Researcher: The target is the bacterial arsenical resistance operon repressor: MKTNDAVDIFAALAQDTRLDVFRLLVKAHDPDPSKGGLPAGEIASRMGVAPATLSFHLKELARAGLLVSRKDGRSIIYRVQFEKVAAIANFLLEDCCEGRCGVCVSTSTPQAEAQAQTQTA

The starting minibinder is: PSESEVKRIKSRFREKEGEIAEPVIRRVAADSGLEEEVDDEIARKTRRKMRLAKDDIFDIILKELAAKEEEEEQ

This is the structural model for those sequences.
Amino acid sequence: MKTNDAVDIFAALAQDTRLDVFRLLVKAHDPDPSKGGLPAGEIASRMGVAPATLSFHLKELARAGLLVSRKDGRSIIYRVQFEKVAAIANFLLEDCCEGRCGVCVSTSTPQAEAQAQTQTA
Amino acid sequence: PSESEVKRIKSRFREKEGEIAEPVIRRVAADSGLEEEVDDEIARKTRRKMRLAKDDIFDIILKELAAKEEEEEQ
Repeated sequence: MKTNDAVDIFAALAQDTRLDVFRLLVKAHDPDPSKGGLPAGEIASRMGVAPATLSFHLKELARAGLLVSRKDGRSIIYRVQFEKVAAIANFLLEDCCEGRCGVCVSTSTPQAEAQAQTQTA
Repeated sequence: PSESEVKRIKSRFREKEGEIAEPVIRRVAADSGLEEEVDDEIARKTRRKMRLAKDDIFDIILKELAAKEEEEEQ
């Protein structure tokens, strides 16, 4: 991940509503890609904001790569994109640790593992 | 991860935050169309939000690491 990508992500999160939305989705996060997240209507209800206002902020978060969506029936469920979050965490730790802090986040490719399971199932 | 390792990570995170804080603040100010004098307030609030965002980032990572550790023990 490049410095500009990290700046984009933090700039997207450095707004009160977007930060609160992100935190809400963090609390609702599940490592299983088919679980977790929240429908946009639920997010708007919990945030107490107009749907149009929320839609704008969700688009800004998605442009930064922080959110992904899935269809669940007629609802669209938003959840945090873990791969992007792991990439920014590794970016922030890599320069400090030079890869040797002993706590550098390793993503053993949950996305690829989930795709492989989907192929065989 | 130990509490001591988490604290060390957060401390290093603060150092790295300082390296990217100015570009982030510039981006936020540009998005707001604000004057430079207002930048002190924007800068202070932006740095606070960056810290809060980092806490949430590590919360997700800890959830994923915990799930991975349980999988490995199985």

Modeller: Every structure and effect on binding here is computed, not measured.

Researcher: What do the binder edits P1L, F13Y and K63W do?

Modeller: Predicted binding is far weaker. Originally, P1 grazes target V103, F13 in helix 1 rests on target L92, and K63 in helix 2 hydrogen-bonds to the target backbone at V26 and K27. The variant cannot be placed reliably, so the cause is unclear. The starting design remains the running best.

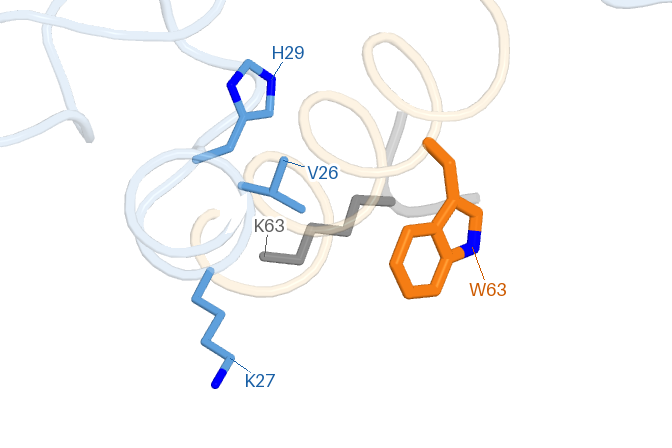
K63W is laid onto the earlier pose near target V26, K27 and H29, with the old side chain gray, the new orange and the target blue. These views use one predicted model apiece and draw its polar contacts as dashes; the text goes by what most predictions agree on, which may be fewer bonds.

Researcher: What about E17A in helix 1, with I60L and E64M in helix 2?

Modeller: This design is predicted to bind more tightly and becomes the running best. L60 keeps target V26, H29, V80 and F82 and adds V85. M64 trades a hydrogen bond to target H29 for packing against it, still touching P31 and F82, while A17 only brushes target L92. Better nonpolar packing may explain the gain, though no edit is isolated.

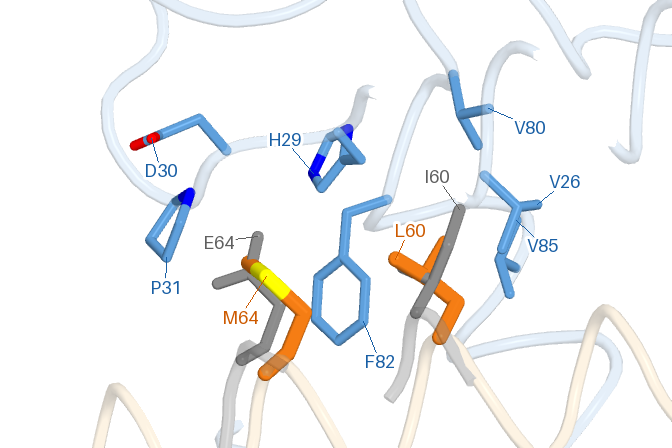
I60L and E64M appear with target V26, H29, P31, F82 and V85.

Researcher: How do V24L, K49Y and I57F fare?

Modeller: They are expected to reduce affinity sharply, and no dependable pose emerges. Tyrosine cannot reproduce K49's salt bridge to target D16. V24 and I57 both lie against target F10 in the running best, so larger replacements may crowd that surface.

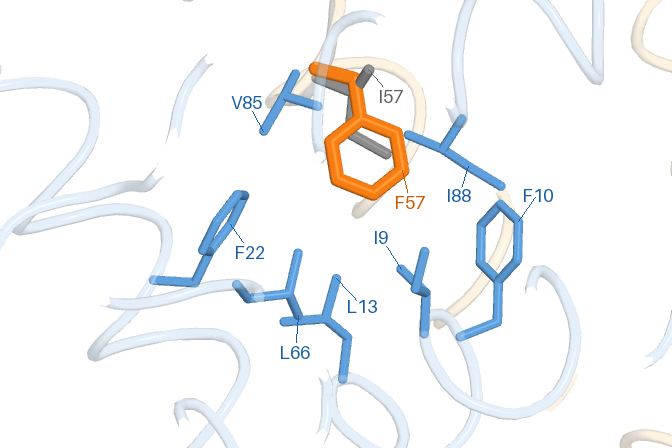
I57F is shown with target F10, F22, V85 and I88.

Researcher: And I9M, R12E and L65I?

Modeller: Predicted binding is about the same, so the running best stands. In helix 1, M9 keeps target L93 but loses V103, and reversing the charge at position 12 removes a salt bridge to target D95. Position 65 loses its marginal touch on target V103.

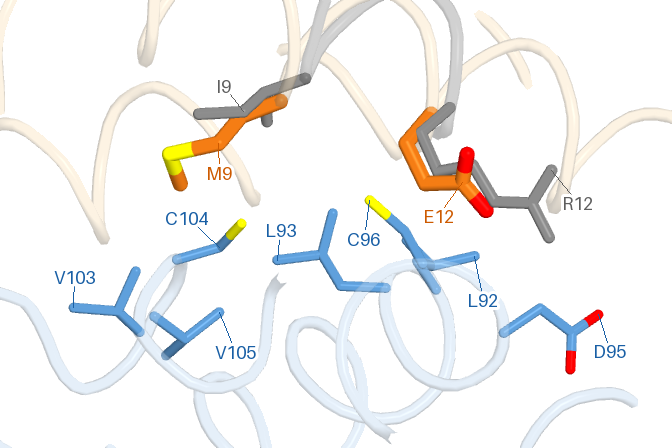
R12E and I9M appear beside target L93, D95, C96 and V103.

Researcher: What comes of A53I, I57L and K68L, all in helix 2?

Modeller: Predicted binding is much weaker. I53 meets the same target residues as alanine, F10 and L13, while L57 loses target F10 and A89. Position 68 makes no lasting contact either way. Bulk at 53 or altered branching at 57 may spoil a close fit.

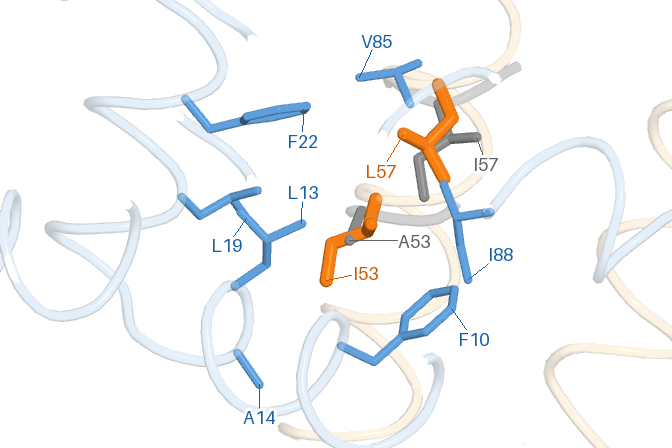
I57L and A53I are drawn with target F10, L13, F22 and I88.

Researcher: What happens with V24T, R27N and K54L?

Modeller: The variant is predicted to bind more weakly, and its pose shifts. Short, neutral N27 loses the salt bridge to target D8, and the more polar T24 loses target V7. Position 54 still only skims target F10. New contacts elsewhere apparently fail to compensate.

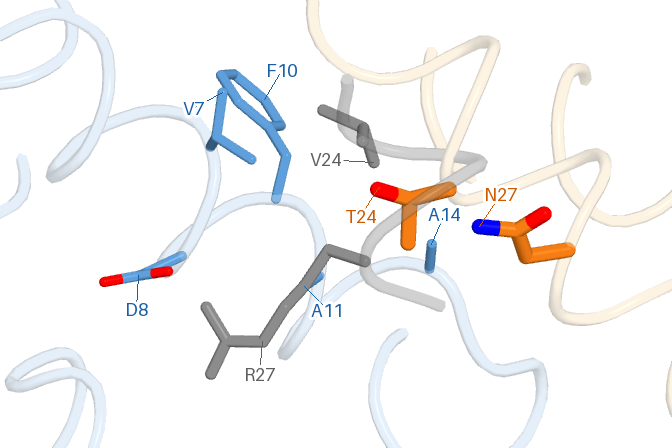
V24T and R27N appear with target V7, D8, F10 and A11.

Researcher: What does I9M do alone?

Modeller: It is expected to enhance affinity and joins the running best. M9 touches target L93 and V103, as isoleucine did, and binder E5 now reaches V103, although some helix 2 contacts lapse. Flexible methionine may fit this nonpolar patch better. That suggests R12E, L65I or both offset its benefit in the earlier round.

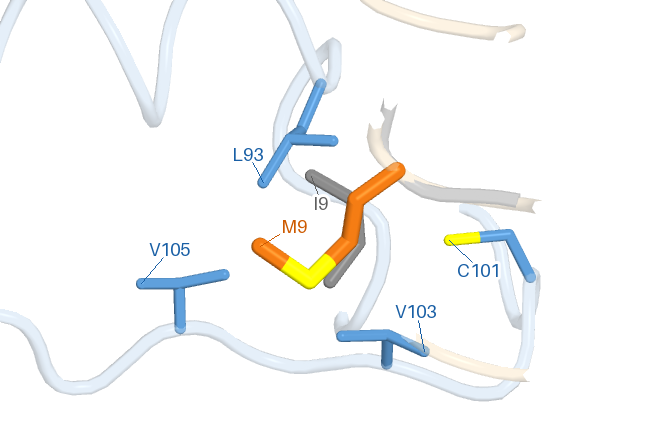
I9M is shown near target L93, C101, V103 and V105.

Researcher: How about E5D, D56E and I61V?

Modeller: Predicted affinity is essentially unchanged, and the edits are not kept. E56 preserves the negative charge and the salt bridge to target R23. The shorter D5 loses target V103, and V61 loses target F82 and A89, without an evident net cost.

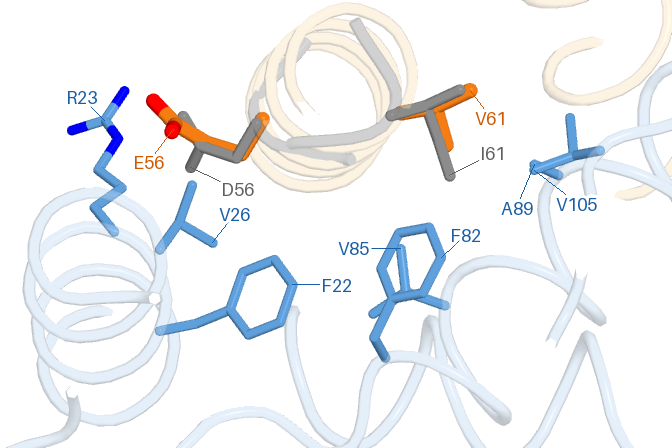
I61V and D56E appear with target R23, F82, A89 and V105.

Researcher: What follows from F13M, T46S and L60Y?

Modeller: Binding is predicted to be far weaker. M13 loses target A89, and S46 loses a faint contact with target A14. Y60 keeps leucine's neighbours and even hydrogen-bonds to target H29, but binder I61 parts from target F82. The larger, more polar side chain may disturb local packing, though it cannot be singled out.

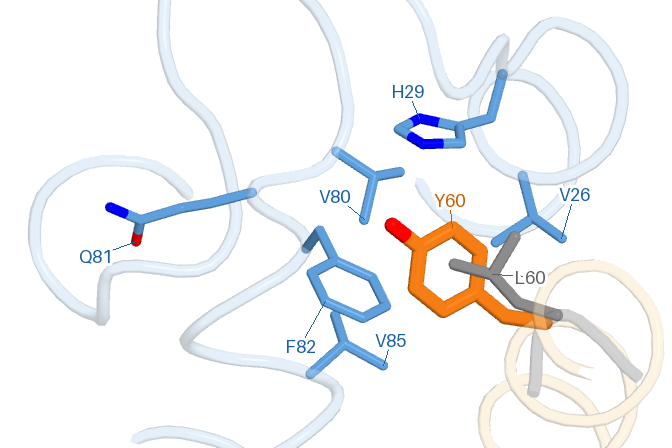
L60Y is drawn among target V26, H29, V80, F82 and V85.

Researcher: And I61V, K63F and M64V, toward the end of helix 2?

Modeller: Together they are expected to reduce affinity. V61 makes only glancing contacts, and V64 keeps target F82 but loses H29 and P31. F63 exchanges a hydrogen bond to the target's H29 backbone for contact with P31. The valines may be too short to cover this patch.

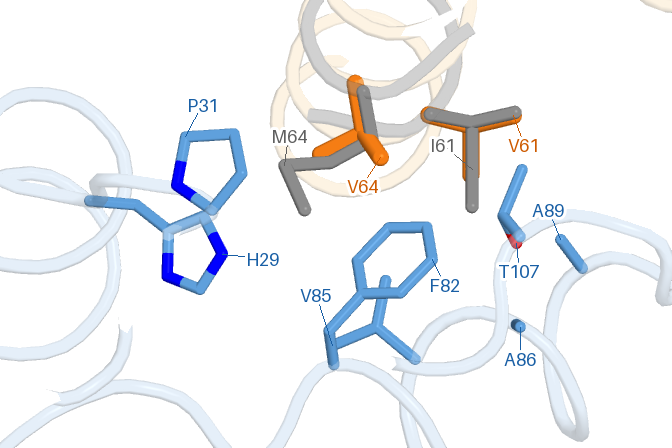
I61V and M64V appear with target H29, P31, F82 and A89.

Researcher: What about L52I, K63R and L65M in the same helix?

Modeller: Predicted binding is stronger, making this the running best. I52 retains target L19 and adds R23. R63 hydrogen-bonds to the target backbone at V26 instead of H29, while M65 has no stable partner. The contacts point toward 52 or 63, but their contributions cannot be separated.

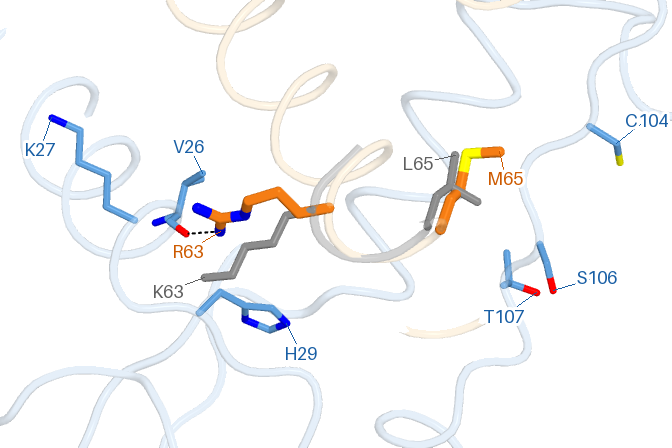
K63R and L65M are shown with target V26, K27, H29 and S106.

Researcher: How do R8Q, R12K and M50I compare?

Modeller: Predicted binding holds level, so the running best stays. K12 keeps the positive charge, pairing with target D95 instead of E94, and I50 lies against target F10 as methionine did. Position 8 remains peripheral. Preserved chemistry at 12 and 50 probably explains the tolerance.

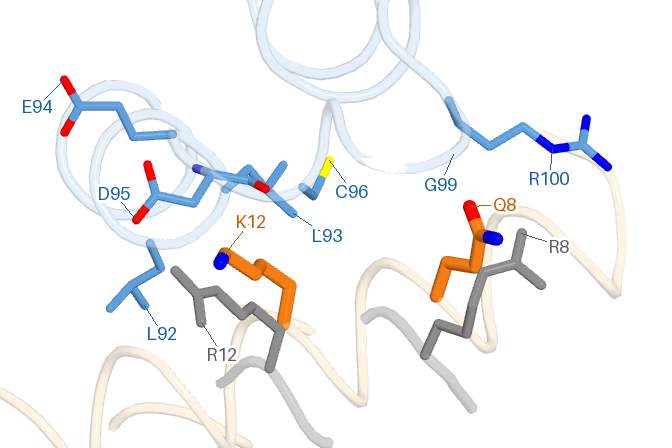
R12K and R8Q appear near target L93, E94, D95 and R100.

Researcher: What do F13M, K49L and I61V give?

Modeller: This variant is predicted to bind more weakly. L49 still touches target A14, Q15 and L19 but cannot form the salt bridge to D16, which binder K45 takes up. M13 and V61 both lose target A89, and V61 also leaves target V85 and V105. Either the lost charge or the thinner packing could matter.

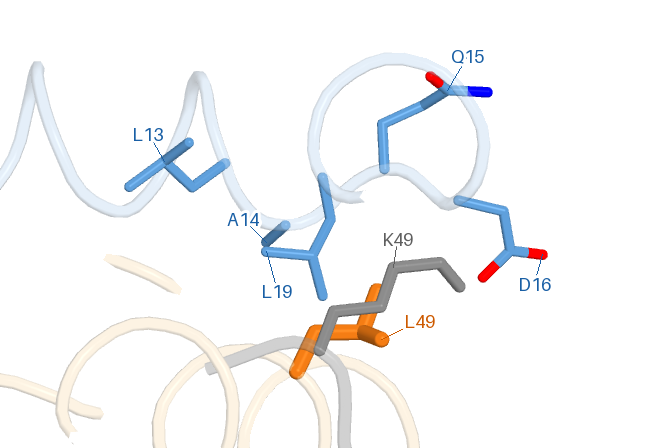
K49L is drawn with target A14, Q15, D16 and L19.

Researcher: And K68A by itself?

Modeller: Expected affinity is about the same, and the edit is not carried forward. K68, late in helix 2, only grazes target S108, so alanine seems to remove little of value.

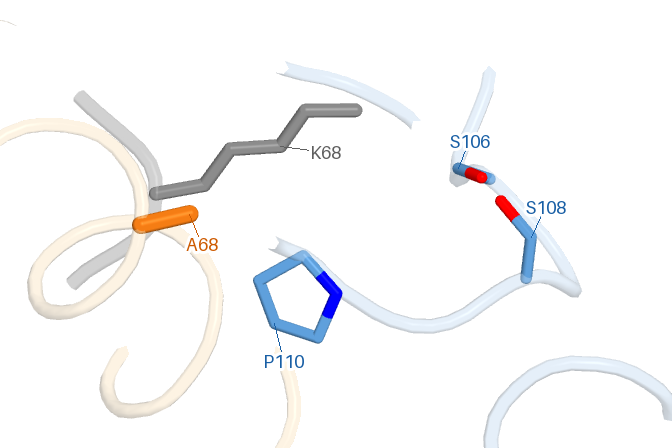
K68A appears near target S106, S108 and P110.

Researcher: What happens with R12V, A53L and K68Q?

Modeller: Predicted binding is weaker. V12 gives up the salt bridge to target E94, and Q68 sits clear of the target. L53 reaches further, to target L19 and F22, but binder I57 loses target I88. The added contacts may reflect crowding more than improved fit.

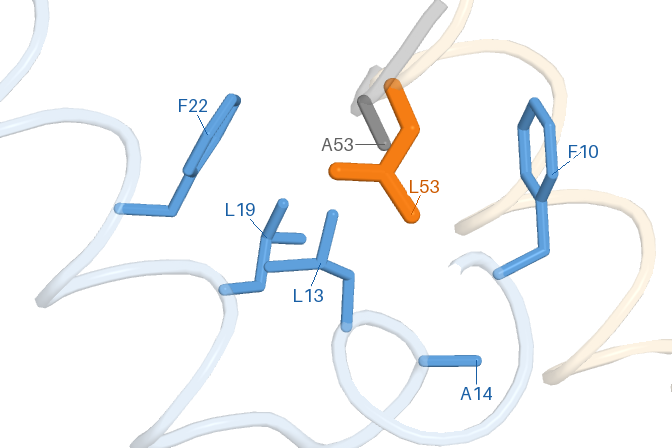
A53L is shown among target F10, L13, L19 and F22.

Researcher: How about R8F, M50F and I57E?

Modeller: They are expected to reduce affinity greatly, leaving no trustworthy pose. I57 normally nestles against target F22, V85 and I88, where burying a charge would probably be costly. The new rings could also contribute, particularly at position 50 beside target F10.

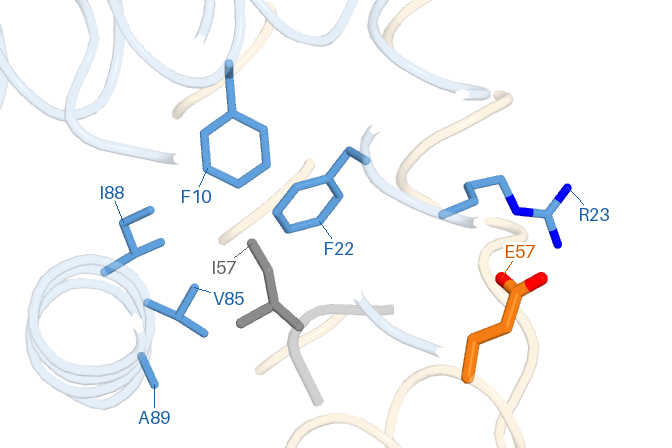
I57E is laid onto the earlier pose with target F10, F22, V85 and I88.

Researcher: What does M9L do?

Modeller: It weakens predicted binding. Leucine touches the same target residues, L93 and V103, so the contacts do not explain the difference. Since methionine also outperforms isoleucine, an unbranched chain may suit this site.

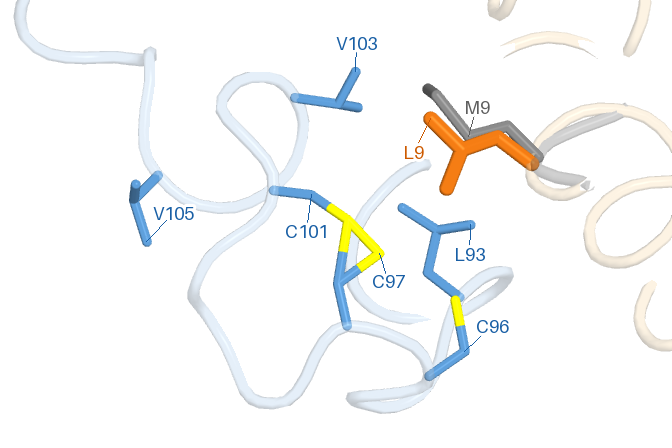
M9L appears with target L93, C96 and V103.

Researcher: Which design is best overall?

Modeller: The one carrying I9M, E17A, L52I, I60L, K63R, E64M and L65M. It has a confidently modelled interface and is predicted to bind far more tightly than the start: PSESEVKRMKSRFREKAGEIAEPVIRRVAADSGLEEEVDDEIARKTRRKMRIAKDDIFDLILRMMAAKEEEEEQ

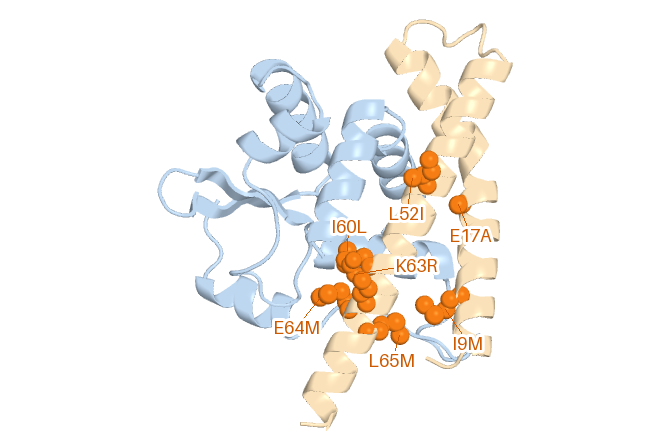
The final complex shows the target in pale blue and the binder in pale orange, with changed side chains as orange spheres.

Researcher: What does this target want from a binder?

Modeller: The predictions favor a closely fitted nonpolar face across both helices. The clearest preference is methionine at 9, against target L93 and V103, with aromatic F13 nearby. Binder I20, V24, M50 and a small A53 surround target F10, I52 meets target L19, and I57 fits against target F22, V85 and I88. Binder L60, I61 and M64 cover the patch around target F82.

Around that face, they favor complementary charges: binder R27 opposite target D8, K49 opposite target D16, positive residues at 12 and 16 near target E94 and D95, and an acid at 56 opposite target R23. Position 63 suits a hydrogen-bond donor to the target backbone.

They disfavor leucine at 9 and, less certainly because these edits come in groups, bulk at 53, replacing I57, tyrosine at 60, valine at 64, and neutral residues at 27 or 49.